Side-chain changes in a nanobody modeled against a stage 0 sporulation protein A homolog

The target is the stage 0 sporulation protein A homolog from Clostridia, possibly a single domain of it: MLRPGIKILVIEDDPNSARLLHDLLTRQGAIVVCENNGPAAMARIEKENFDLILLDLRLPGQNGFVVAEHLRRHPASANLPIIVISAFADRQNRLRAYEAGADIFLSKPIDVQELLLIIKNQVDRKFFKGSVNWAP

The starting binder is a nanobody, numbered sequentially along its chain: QVQLQESGGGLVQPGGSLRLSCAASGSIVSILSVGWYRQTPGNQRELVATITREGNTFYADSLKGRFTISRENAENTVYLQMNSLKPEDTAIYYCKYRIAISEFRAAKYWGQGTQVTVSS

Co-folded model of the target and the binder:
């Protein structure tokens, strides 16, 4: 189970894949916003706060690596965990994804339990990274 | 066909360590990920650690940094180093290999399980 209220932006152009991810993550307690292109995703980030981004590199009409780079340059998303998902998992594409700013690269097909574990690790790591919390 | 052999379980005192191994044999071409799961009586299997094709590792929060998953590529073997073991870690541990069949399909292979018992 994800912490209730974790907000995830899904950038995926295939409506069936987007709906599957939406239903899966919402069932686990997340708030999910789906966008099918980079410009729409950037507009959403300017309006809302997110905890994590799922980015499918296959976006018609736009280079998914460029979307990742834009996310890293924008102040509202620069420090968000970015999980890239791709069917084309050769070493060159993985390296390009990391160079563009991805934190994690996942090869399709995706395993649900693994995806949930990875999301939890990324959100929890961000929450506790570099911080010392005082008990009151 | 892929067959998995798990080993390294057993009885250990609290605070002790065990190293589980999961060796894969057969025609193994494209591993997507290898995970360790554990199961206590009356509960579903819980994913506790995974290592992806890309080499990234992920752990359940309940482990609190006590376990380390690693991979030896030359032997198609994945390890789970379990340190600072507690009675609540008592379970049957299973490894699972995910192997790509195609762009959209993966085969899943499970080990038969190895018992880890941490006595109080």
């Amino acid at each position: 189970m994800l912490r209730p209220g974790i907000k995830i932006l899904v950038i995926e152009d295939d409506p069936n894949s987007a709906r599957l991810l939406h239903d899966l993550l919402t069932r686990q307690g997340a708030i999910v916003v789906c966008e099918n292109n980079g410009p729409a995703a950037m507009a959403r980030i300017e309006k809302e706060n997110f905890d994590l981004i799922l980015l499918d590199l296959r976006l018609p009409g736009q280079n998914g690596f460029v979307v990742a780079e834009h996310l890293r340059r924008h102040p509202a998303s620069a420090n968000l965990p970015i999980i890239v998902i791709s069917a084309f998992a050769d070493r060159q594409n993985r390296l390009r994804a990391y160079e563009a700013g991805a934190d994690i690269f996942l090869s399709k097909p995706i395993d649900v339990q693994e995806l949930l574990l990875i999301i939890k690790n990324q959100v929890d790591r961000k929450f506790f990274k570099g911080s010392v919390n005082w008990a009151p | 066909q892929v067959q998995l052999q798990e080993s390294g379980g057993g009885l250990v005192q609290p605070g002790g360590s065990l190293r589980l191994s999961c060796a894969a044999s057969g025609s193994i071409v494209s591993i997507l990920s290898v995970g360790w799961y554990r199961q206590t009586p009356g509960n579903q299997r819980e994913l506790v650690a995974t290592i992806t094709r890309e080499g990234n590792t992920f752990y359940a929060d309940s482990l609190k940094g006590r376990f380390t998953i690693s991979r030896e590529n030359a032997e198609n073997t994945v390890y789970l180093q379990m340190n600072s073991l507690k009675p609540e870690d008592t379970a049957i541990y299973y490894c699972k290999y995910r192997i790509a069949i195609s762009e959209f399909r993966a085969a899943k292979y499970w080990g038969q399980g190895t018992q880890v018992t941490v006595s109080s």

All structures and binding outcomes described here come from computation rather than measurement.

Modeling suggests that tyrosine in place of Lys108, in the binder's CDR3, loosens binding relative to the template (the best design so far, here the starting one). The lysine only grazes target Asp111, and the mutant cannot be placed reliably on the target. Losing a positive charge near that aspartate might matter, but so faint a contact explains little.

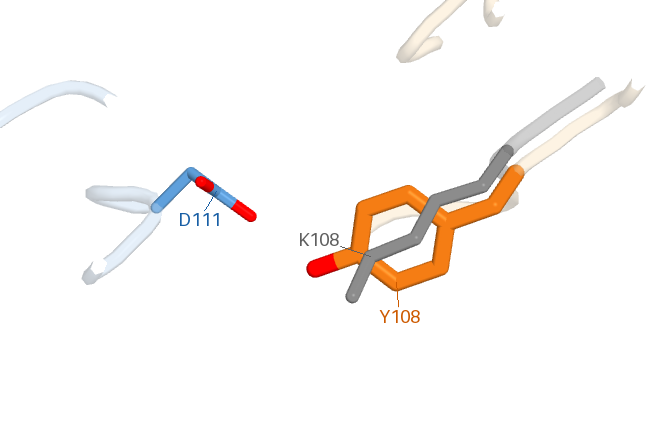
Tyrosine in place of binder Lys108 near target Asp111, with the old side chain gray, the new one orange and target residues blue. Each close-up shows one of several predicted models, with close polar atoms joined by dashes; the text follows the consensus of the predictions, so the two can differ.

If tyrosine replaces Phe58 in CDR2 and glutamine replaces Lys96 in CDR3, the template is predicted to remain by far the better binder. Phe58 lies against target Ile104, Leu117, Ile118 and Asn121, a largely hydrophobic patch, while Lys96 forms a salt bridge with target Asp111. No dependable binding mode emerges. Either the added hydroxyl or the lost charge could be responsible.

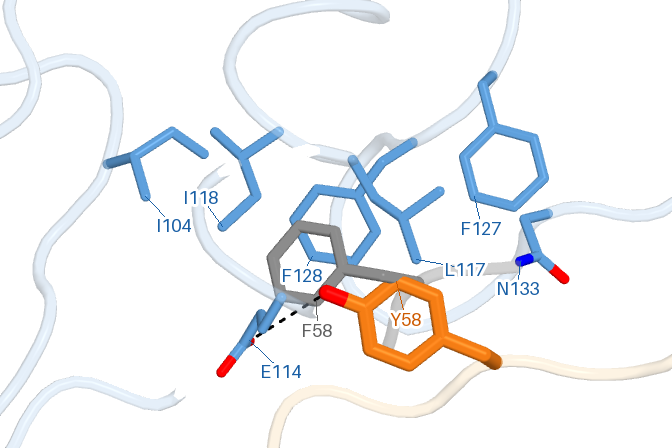
Tyrosine in place of binder Phe58, with target residues including Ile104, Leu117 and Ile118.

For tyrosine in place of Phe104, in CDR3, the computed verdict is inconsequential, and the template stays. Phenylalanine brushes target Pro109, and tyrosine brushes both Pro109 and target Arg58. At the fringe of the interface, a hydroxyl apparently has little to gain or disturb.

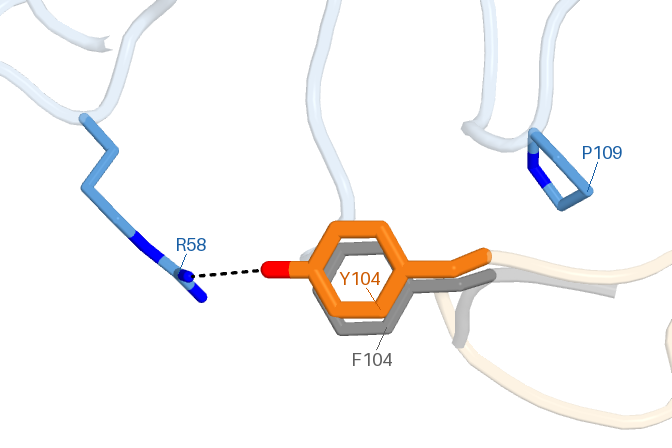
Tyrosine in place of binder Phe104, with target Arg58 and Pro109.

The mutant with lysine in place of Ser33 (CDR1) and histidine in place of Thr52 (CDR2) is predicted to perform far worse than the template. Ser33 hydrogen-bonds to target Glu114, and Thr52 lightly touches target Leu106. The mutant's placement is uncertain. Although lysine complements glutamate in charge, both replacements are larger and may not fit.

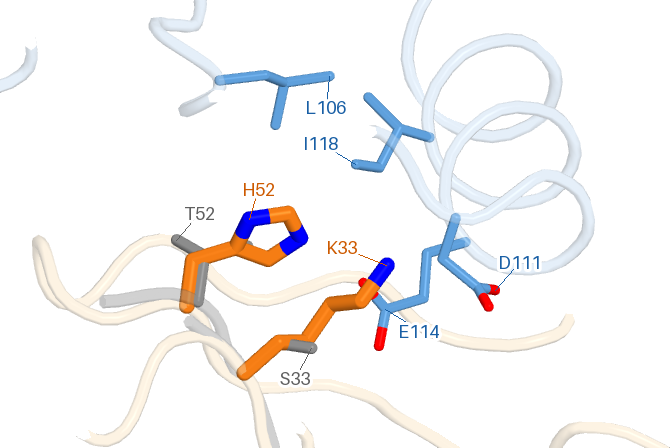
Lysine and histidine in place of binder Ser33 and Thr52, overlaid on the template's pose, with target Leu106, Asp111, Glu114 and Ile118.

With aspartate in place of Glu54 (CDR2) and glutamate in place of Phe104, predicted binding is improved, and this mutant becomes the template. Glu54 rests against target Arg94 and Phe105 and hydrogen-bonds to target Ser107. The shorter aspartate instead forms a salt bridge with Arg94 and a hydrogen bond with target Tyr98, lying against both. Binder Asn56 now meets target Ile104, and binder Arg53 meets Arg94 despite their like charges. Binder Glu104 still only skims target Pro109, so the contacts point toward Asp54, although neither change is tested alone.

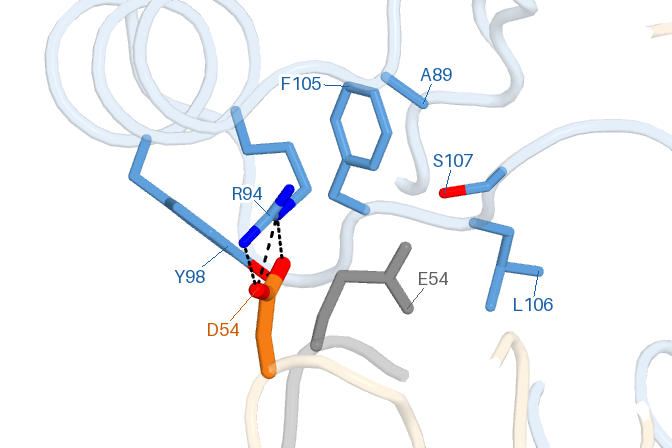
Aspartate in place of binder Glu54, with target residues including Arg94, Tyr98, Phe105 and Ser107.

The modeling suggests that alanine in place of Leu32, in CDR1, greatly loosens binding. Leucine sits against the ring of target Pro109, and without it the binder finds no reliable position. A methyl group is probably too short to keep this nonpolar contact or to support the surrounding loop.

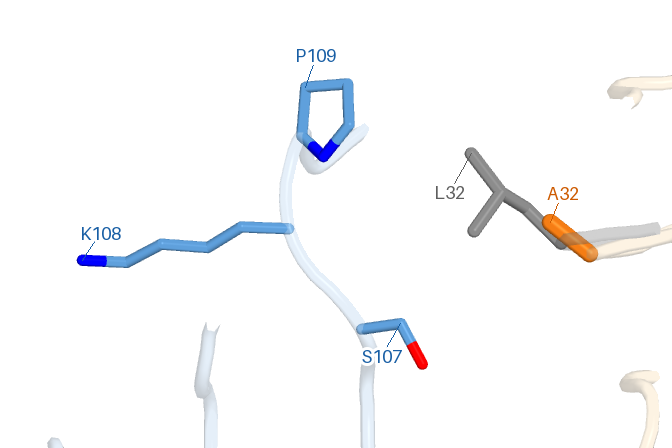
Alanine in place of binder Leu32, overlaid on the template's pose, with target Ser107, Lys108 and Pro109.

Should valines replace both Ser102 and Arg105 in CDR3, the template is expected to be much the better binder. Each original residue makes only glancing contact with target Pro109, which does not explain why the mutant lacks a credible binding mode. The branched valines might alter the loop's shape.

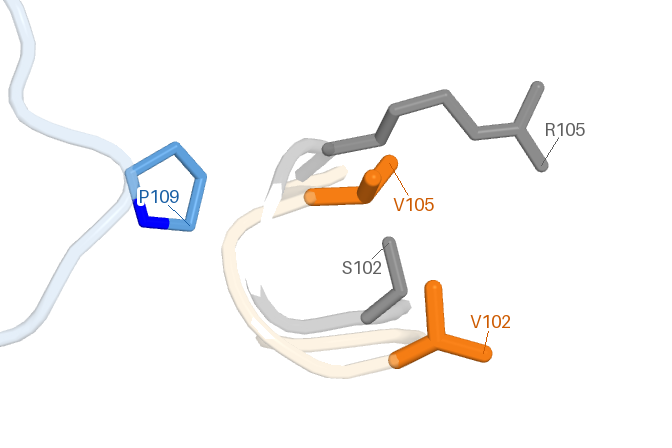
Valines in place of binder Ser102 and Arg105, overlaid on the template's pose, with target Pro109.

For valine in place of Leu32 together with glutamate in place of Asp54, the computed verdict is strongly detrimental. Valine keeps the contact with target Pro109. Glutamate returns to target Phe105 and Ser107, giving up the salt bridge to target Arg94 and the hydrogen bond to Tyr98, and binder Arg53 also leaves Arg94. This fits a preference for the shorter acid, though the smaller valine may share the cost.

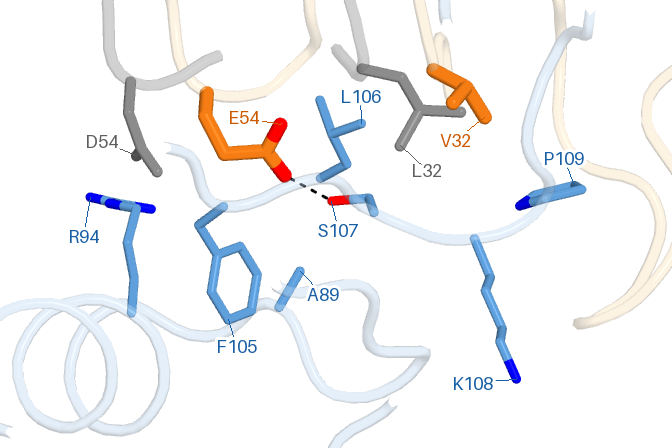
Valine and glutamate in place of binder Leu32 and Asp54, with target residues including Arg94, Phe105, Ser107 and Pro109.

The form with leucine in place of Thr50, in CDR2, is predicted to perform far better than the template, and replaces it. Threonine, which hydrogen-bonds to target Glu114 in the starting design, only grazes Glu114 and Leu117 in the template. Leucine nestles against Glu114 and Ile118 on the same target helix, and binder Arg98 gains packing against Glu114. The longer nonpolar side chain probably fills space that threonine leaves open.

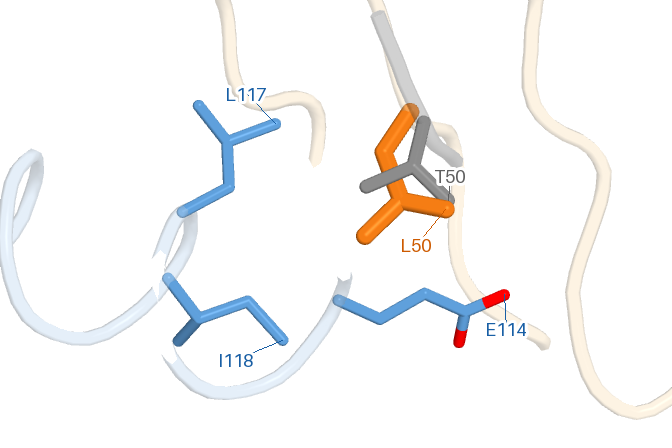
Leucine in place of binder Thr50, with target Glu114, Leu117 and Ile118.

With tyrosine in place of Leu50, predicted binding is severely compromised. Tyrosine contacts the same target residues, Glu114 and Ile118, so the contacts do not explain the loss. The site may suit a medium aliphatic side chain better than a large, rigid, polar-tipped ring.

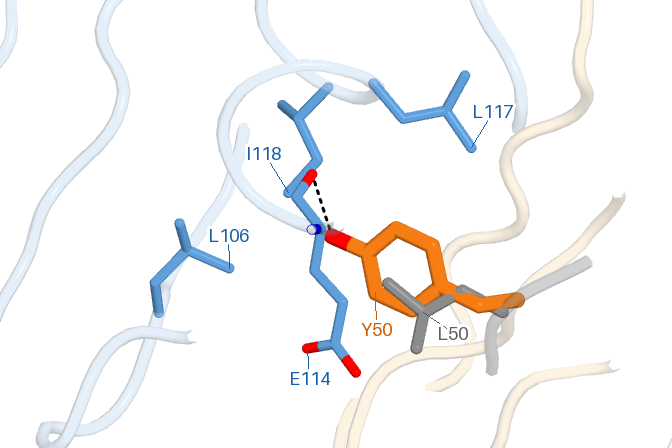
Tyrosine in place of binder Leu50, with target Leu106, Glu114, Leu117 and Ile118.

The modeled complex suggests that tyrosine in place of Asn56 and leucine in place of Tyr59, both in CDR2, loosen binding considerably. Tyr56 keeps the contact with target Ile104, reaches target Tyr98 and hydrogen-bonds to the backbone of target Asp103. However, Leu59 loses the backbone hydrogen bond to target Asn121, and binder Arg53 loses its hold on target Ala89, Arg94 and Ser107. The new contacts seem to come at the expense of the rest of the loop.

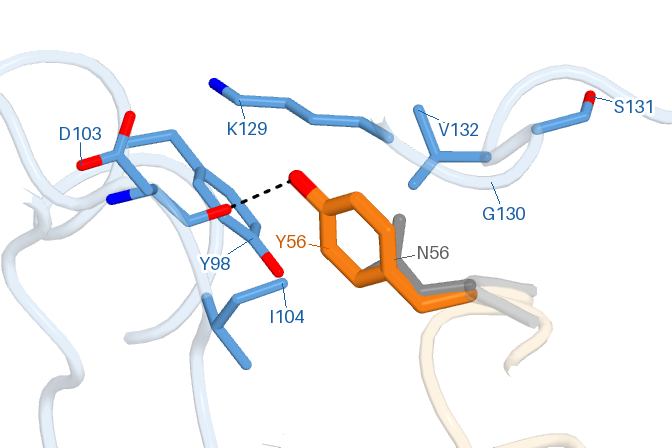
Tyrosine in place of binder Asn56, with target residues including Tyr98, Asp103 and Ile104.

If glycine replaces Thr52 and proline replaces Ala106 in CDR3, the template is predicted to bind far better than the mutant. Thr52 lightly touches target Leu106 and Ile118, and Ala106 lies against target Pro109. The mutant has no well-defined placement. Glycine frees a backbone and proline constrains it, so either could reshape its loop.

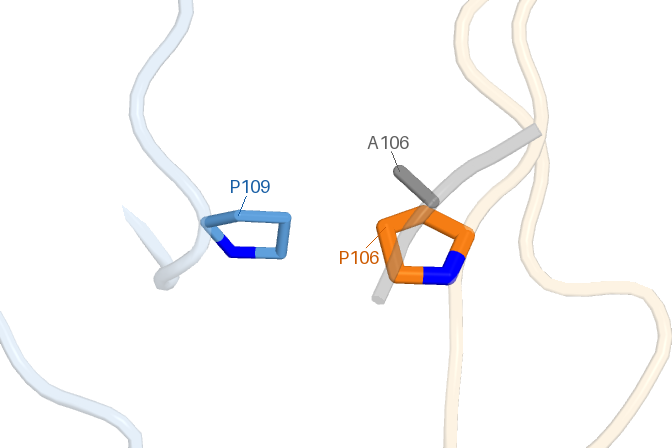
Proline in place of binder Ala106, overlaid on the template's pose, with target Pro109.

For asparagine in place of Asp54 with lysine in place of Arg98 (CDR3), the computed verdict is highly detrimental. No trustworthy complex results. Asparagine lacks the charge that pairs with target Arg94. Arg98 forms a salt bridge with target Glu114, hydrogen-bonds to the backbone of target Pro109 and lies against target Asp111. Lysine keeps the charge but may not span these partners as a guanidinium group does. The two effects cannot be separated.

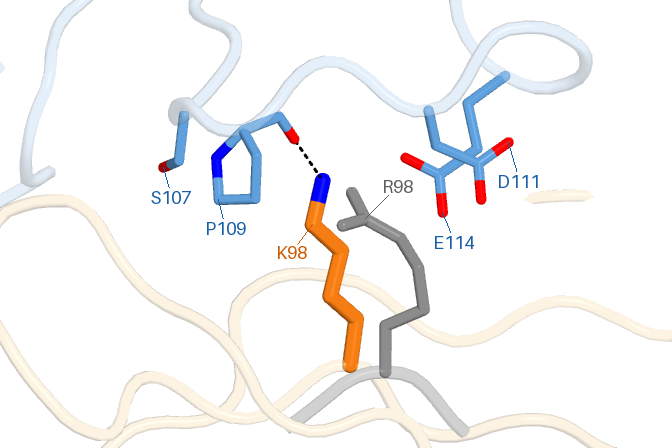
Lysine in place of binder Arg98, with target Ser107, Pro109, Asp111 and Glu114.

The form with phenylalanine in place of Tyr59 and glutamate in place of Lys108 is predicted to perform better than the template, and is carried forward. Phe59 retains the backbone hydrogen bond to target Asn121, which needs no side-chain hydroxyl. Binder Glu108 brings a like charge near target Asp111, and binder Arg98 loses its packing against target Glu114 while keeping the salt bridge. These contacts do not account for the gain, but a positive charge at binder position 108 appears dispensable after all.

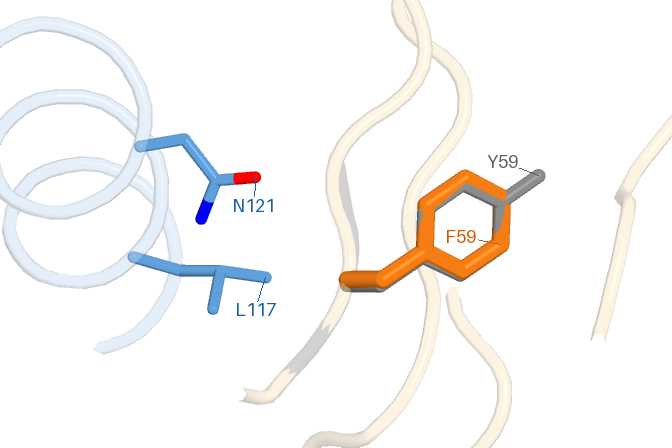
Phenylalanine in place of binder Tyr59, with target Leu117 and Asn121.

With asparagines in place of both Arg53 and Phe58, predicted binding is compromised. Arg53 hydrogen-bonds to target Ser107 and the backbone of target Ala89, whereas Asn53 merely brushes Ser107. Asn58 still meets target Leu117, Ile118 and Asn121 but no longer reaches Ile104, and binder Asp54 loses its salt bridge to target Arg94. New CDR1 contacts with target Phe88 and Ser107 apparently do not compensate.

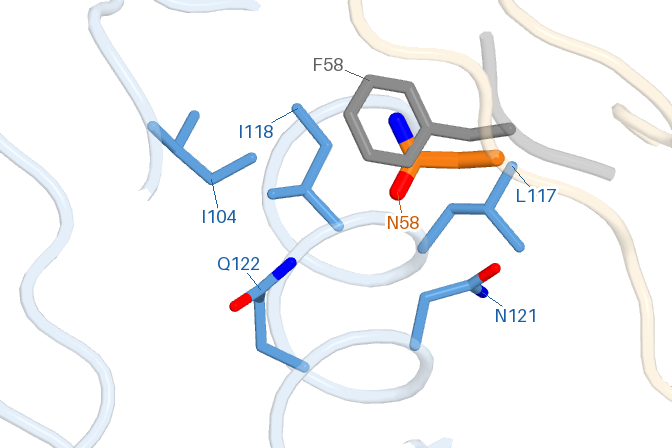
Asparagine in place of binder Phe58, with target Ile104, Leu117, Ile118, Asn121 and Gln122.

The modeled complex suggests that threonine in place of Leu50 loosens binding. Threonine regains a hydrogen bond to target Glu114 but gives up leucine's packing against Glu114 and Ile118. A close nonpolar fit seems to be worth more here than that bond.

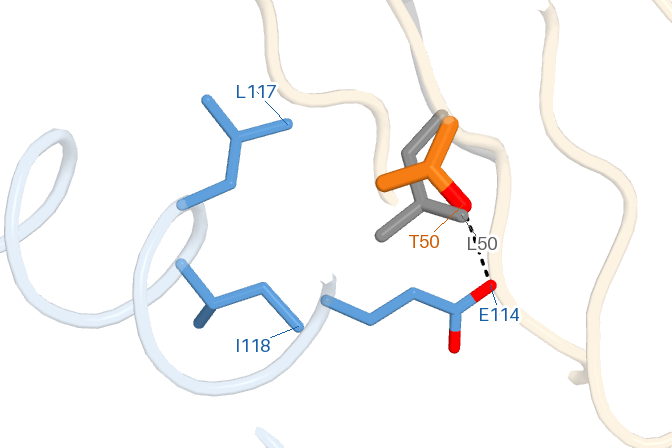
Threonine in place of binder Leu50, with target Glu114, Leu117 and Ile118.

If threonine replaces Leu50 and tyrosine also replaces Phe58, the template is expected to be the better binder by a wide margin. Thr50 again hydrogen-bonds to target Glu114, and Tyr58 touches the same target residues as phenylalanine. Binder Arg53 shifts from target Ala89 and Arg94 to the backbone of Phe88, which CDR1 now also contacts, and binder Asn56 leaves target Ile104. The loss exceeds that from threonine alone, suggesting that a hydroxyl is unwelcome in the hydrophobic patch around binder position 58.

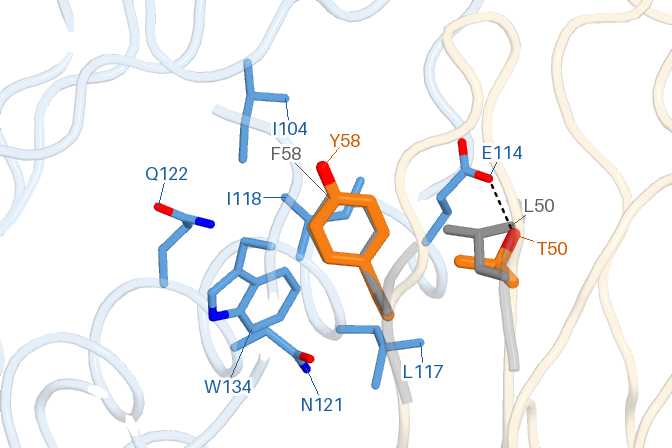
Threonine and tyrosine in place of binder Leu50 and Phe58, with target residues including Ile104, Glu114, Leu117, Ile118 and Asn121.

For tyrosines in place of both Leu32 and Arg98, the computed verdict is strongly detrimental. The mutant cannot be positioned with any certainty. Leu32 only skims target Ser107 and Pro109 in this template, and a ring may crowd that spot. Tyr98 in the binder cannot reproduce arginine's salt bridge to target Glu114. Either change could explain the result.

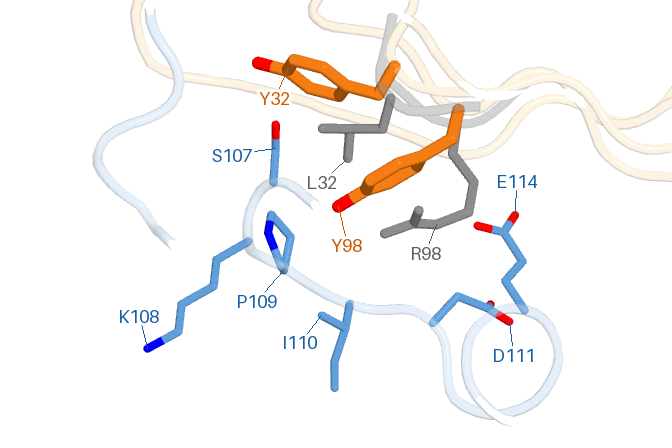
Tyrosines in place of binder Leu32 and Arg98, overlaid on the template's pose, with target residues including Ser107, Pro109, Asp111 and Glu114.

The best design overall carries Leu50, Asp54, Phe59, Glu104 and Glu108. Its modeled interface is well defined, and it is predicted to bind far better than the starting nanobody: QVQLQESGGGLVQPGGSLRLSCAASGSIVSILSVGWYRQTPGNQRELVALITRDGNTFFADSLKGRFTISRENAENTVYLQMNSLKPEDTAIYYCKYRIAISEERAAEYWGQGTQVTVSS

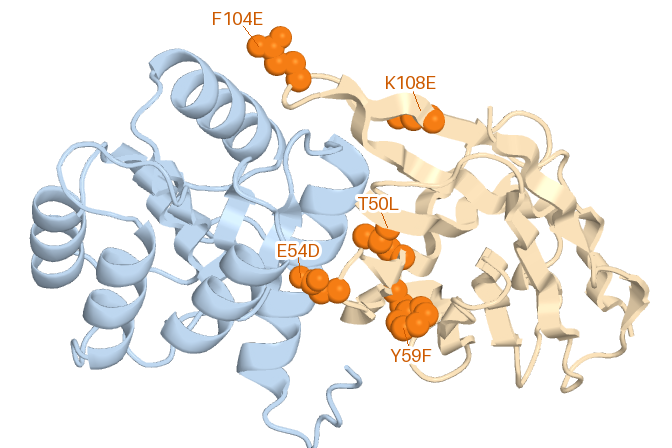
The final complex, with the target pale blue, the binder pale orange and side chains that differ from the start as orange spheres.

Against this target, the predictions favor nonpolar cover over the helix bearing Glu114, Leu117 and Ile118 and over the neighboring strand residue Ile104. The binder supplies it through framework Leu47, a phenylalanine at position 58 and, most clearly, a leucine at position 50, where threonine appears too small and tyrosine too bulky.

Around this patch, the predictions favor well-placed polar partners. A short acid at binder position 54 meets target Arg94 and Tyr98, and binder Arg53 reaches target Ala89 and Ser107. Binder Ser33 and Arg98 engage target Glu114, while binder Lys96 and Asp61 pair with target Asp111 and Lys120, respectively. The backbone at binder position 59 bonds to target Asn121 with either aromatic residue tried. Support for these assignments comes from modeled contacts and paired changes, so it is less direct.

The predictions disfavor trimming binder Leu32 to alanine beside target Pro109, placing tyrosine at binder position 58 or 108, and combinations that disturb the salt bridges or displace Arg53. Binder position 104, at the edge of the interface, appears to accept both aromatic and acidic side chains.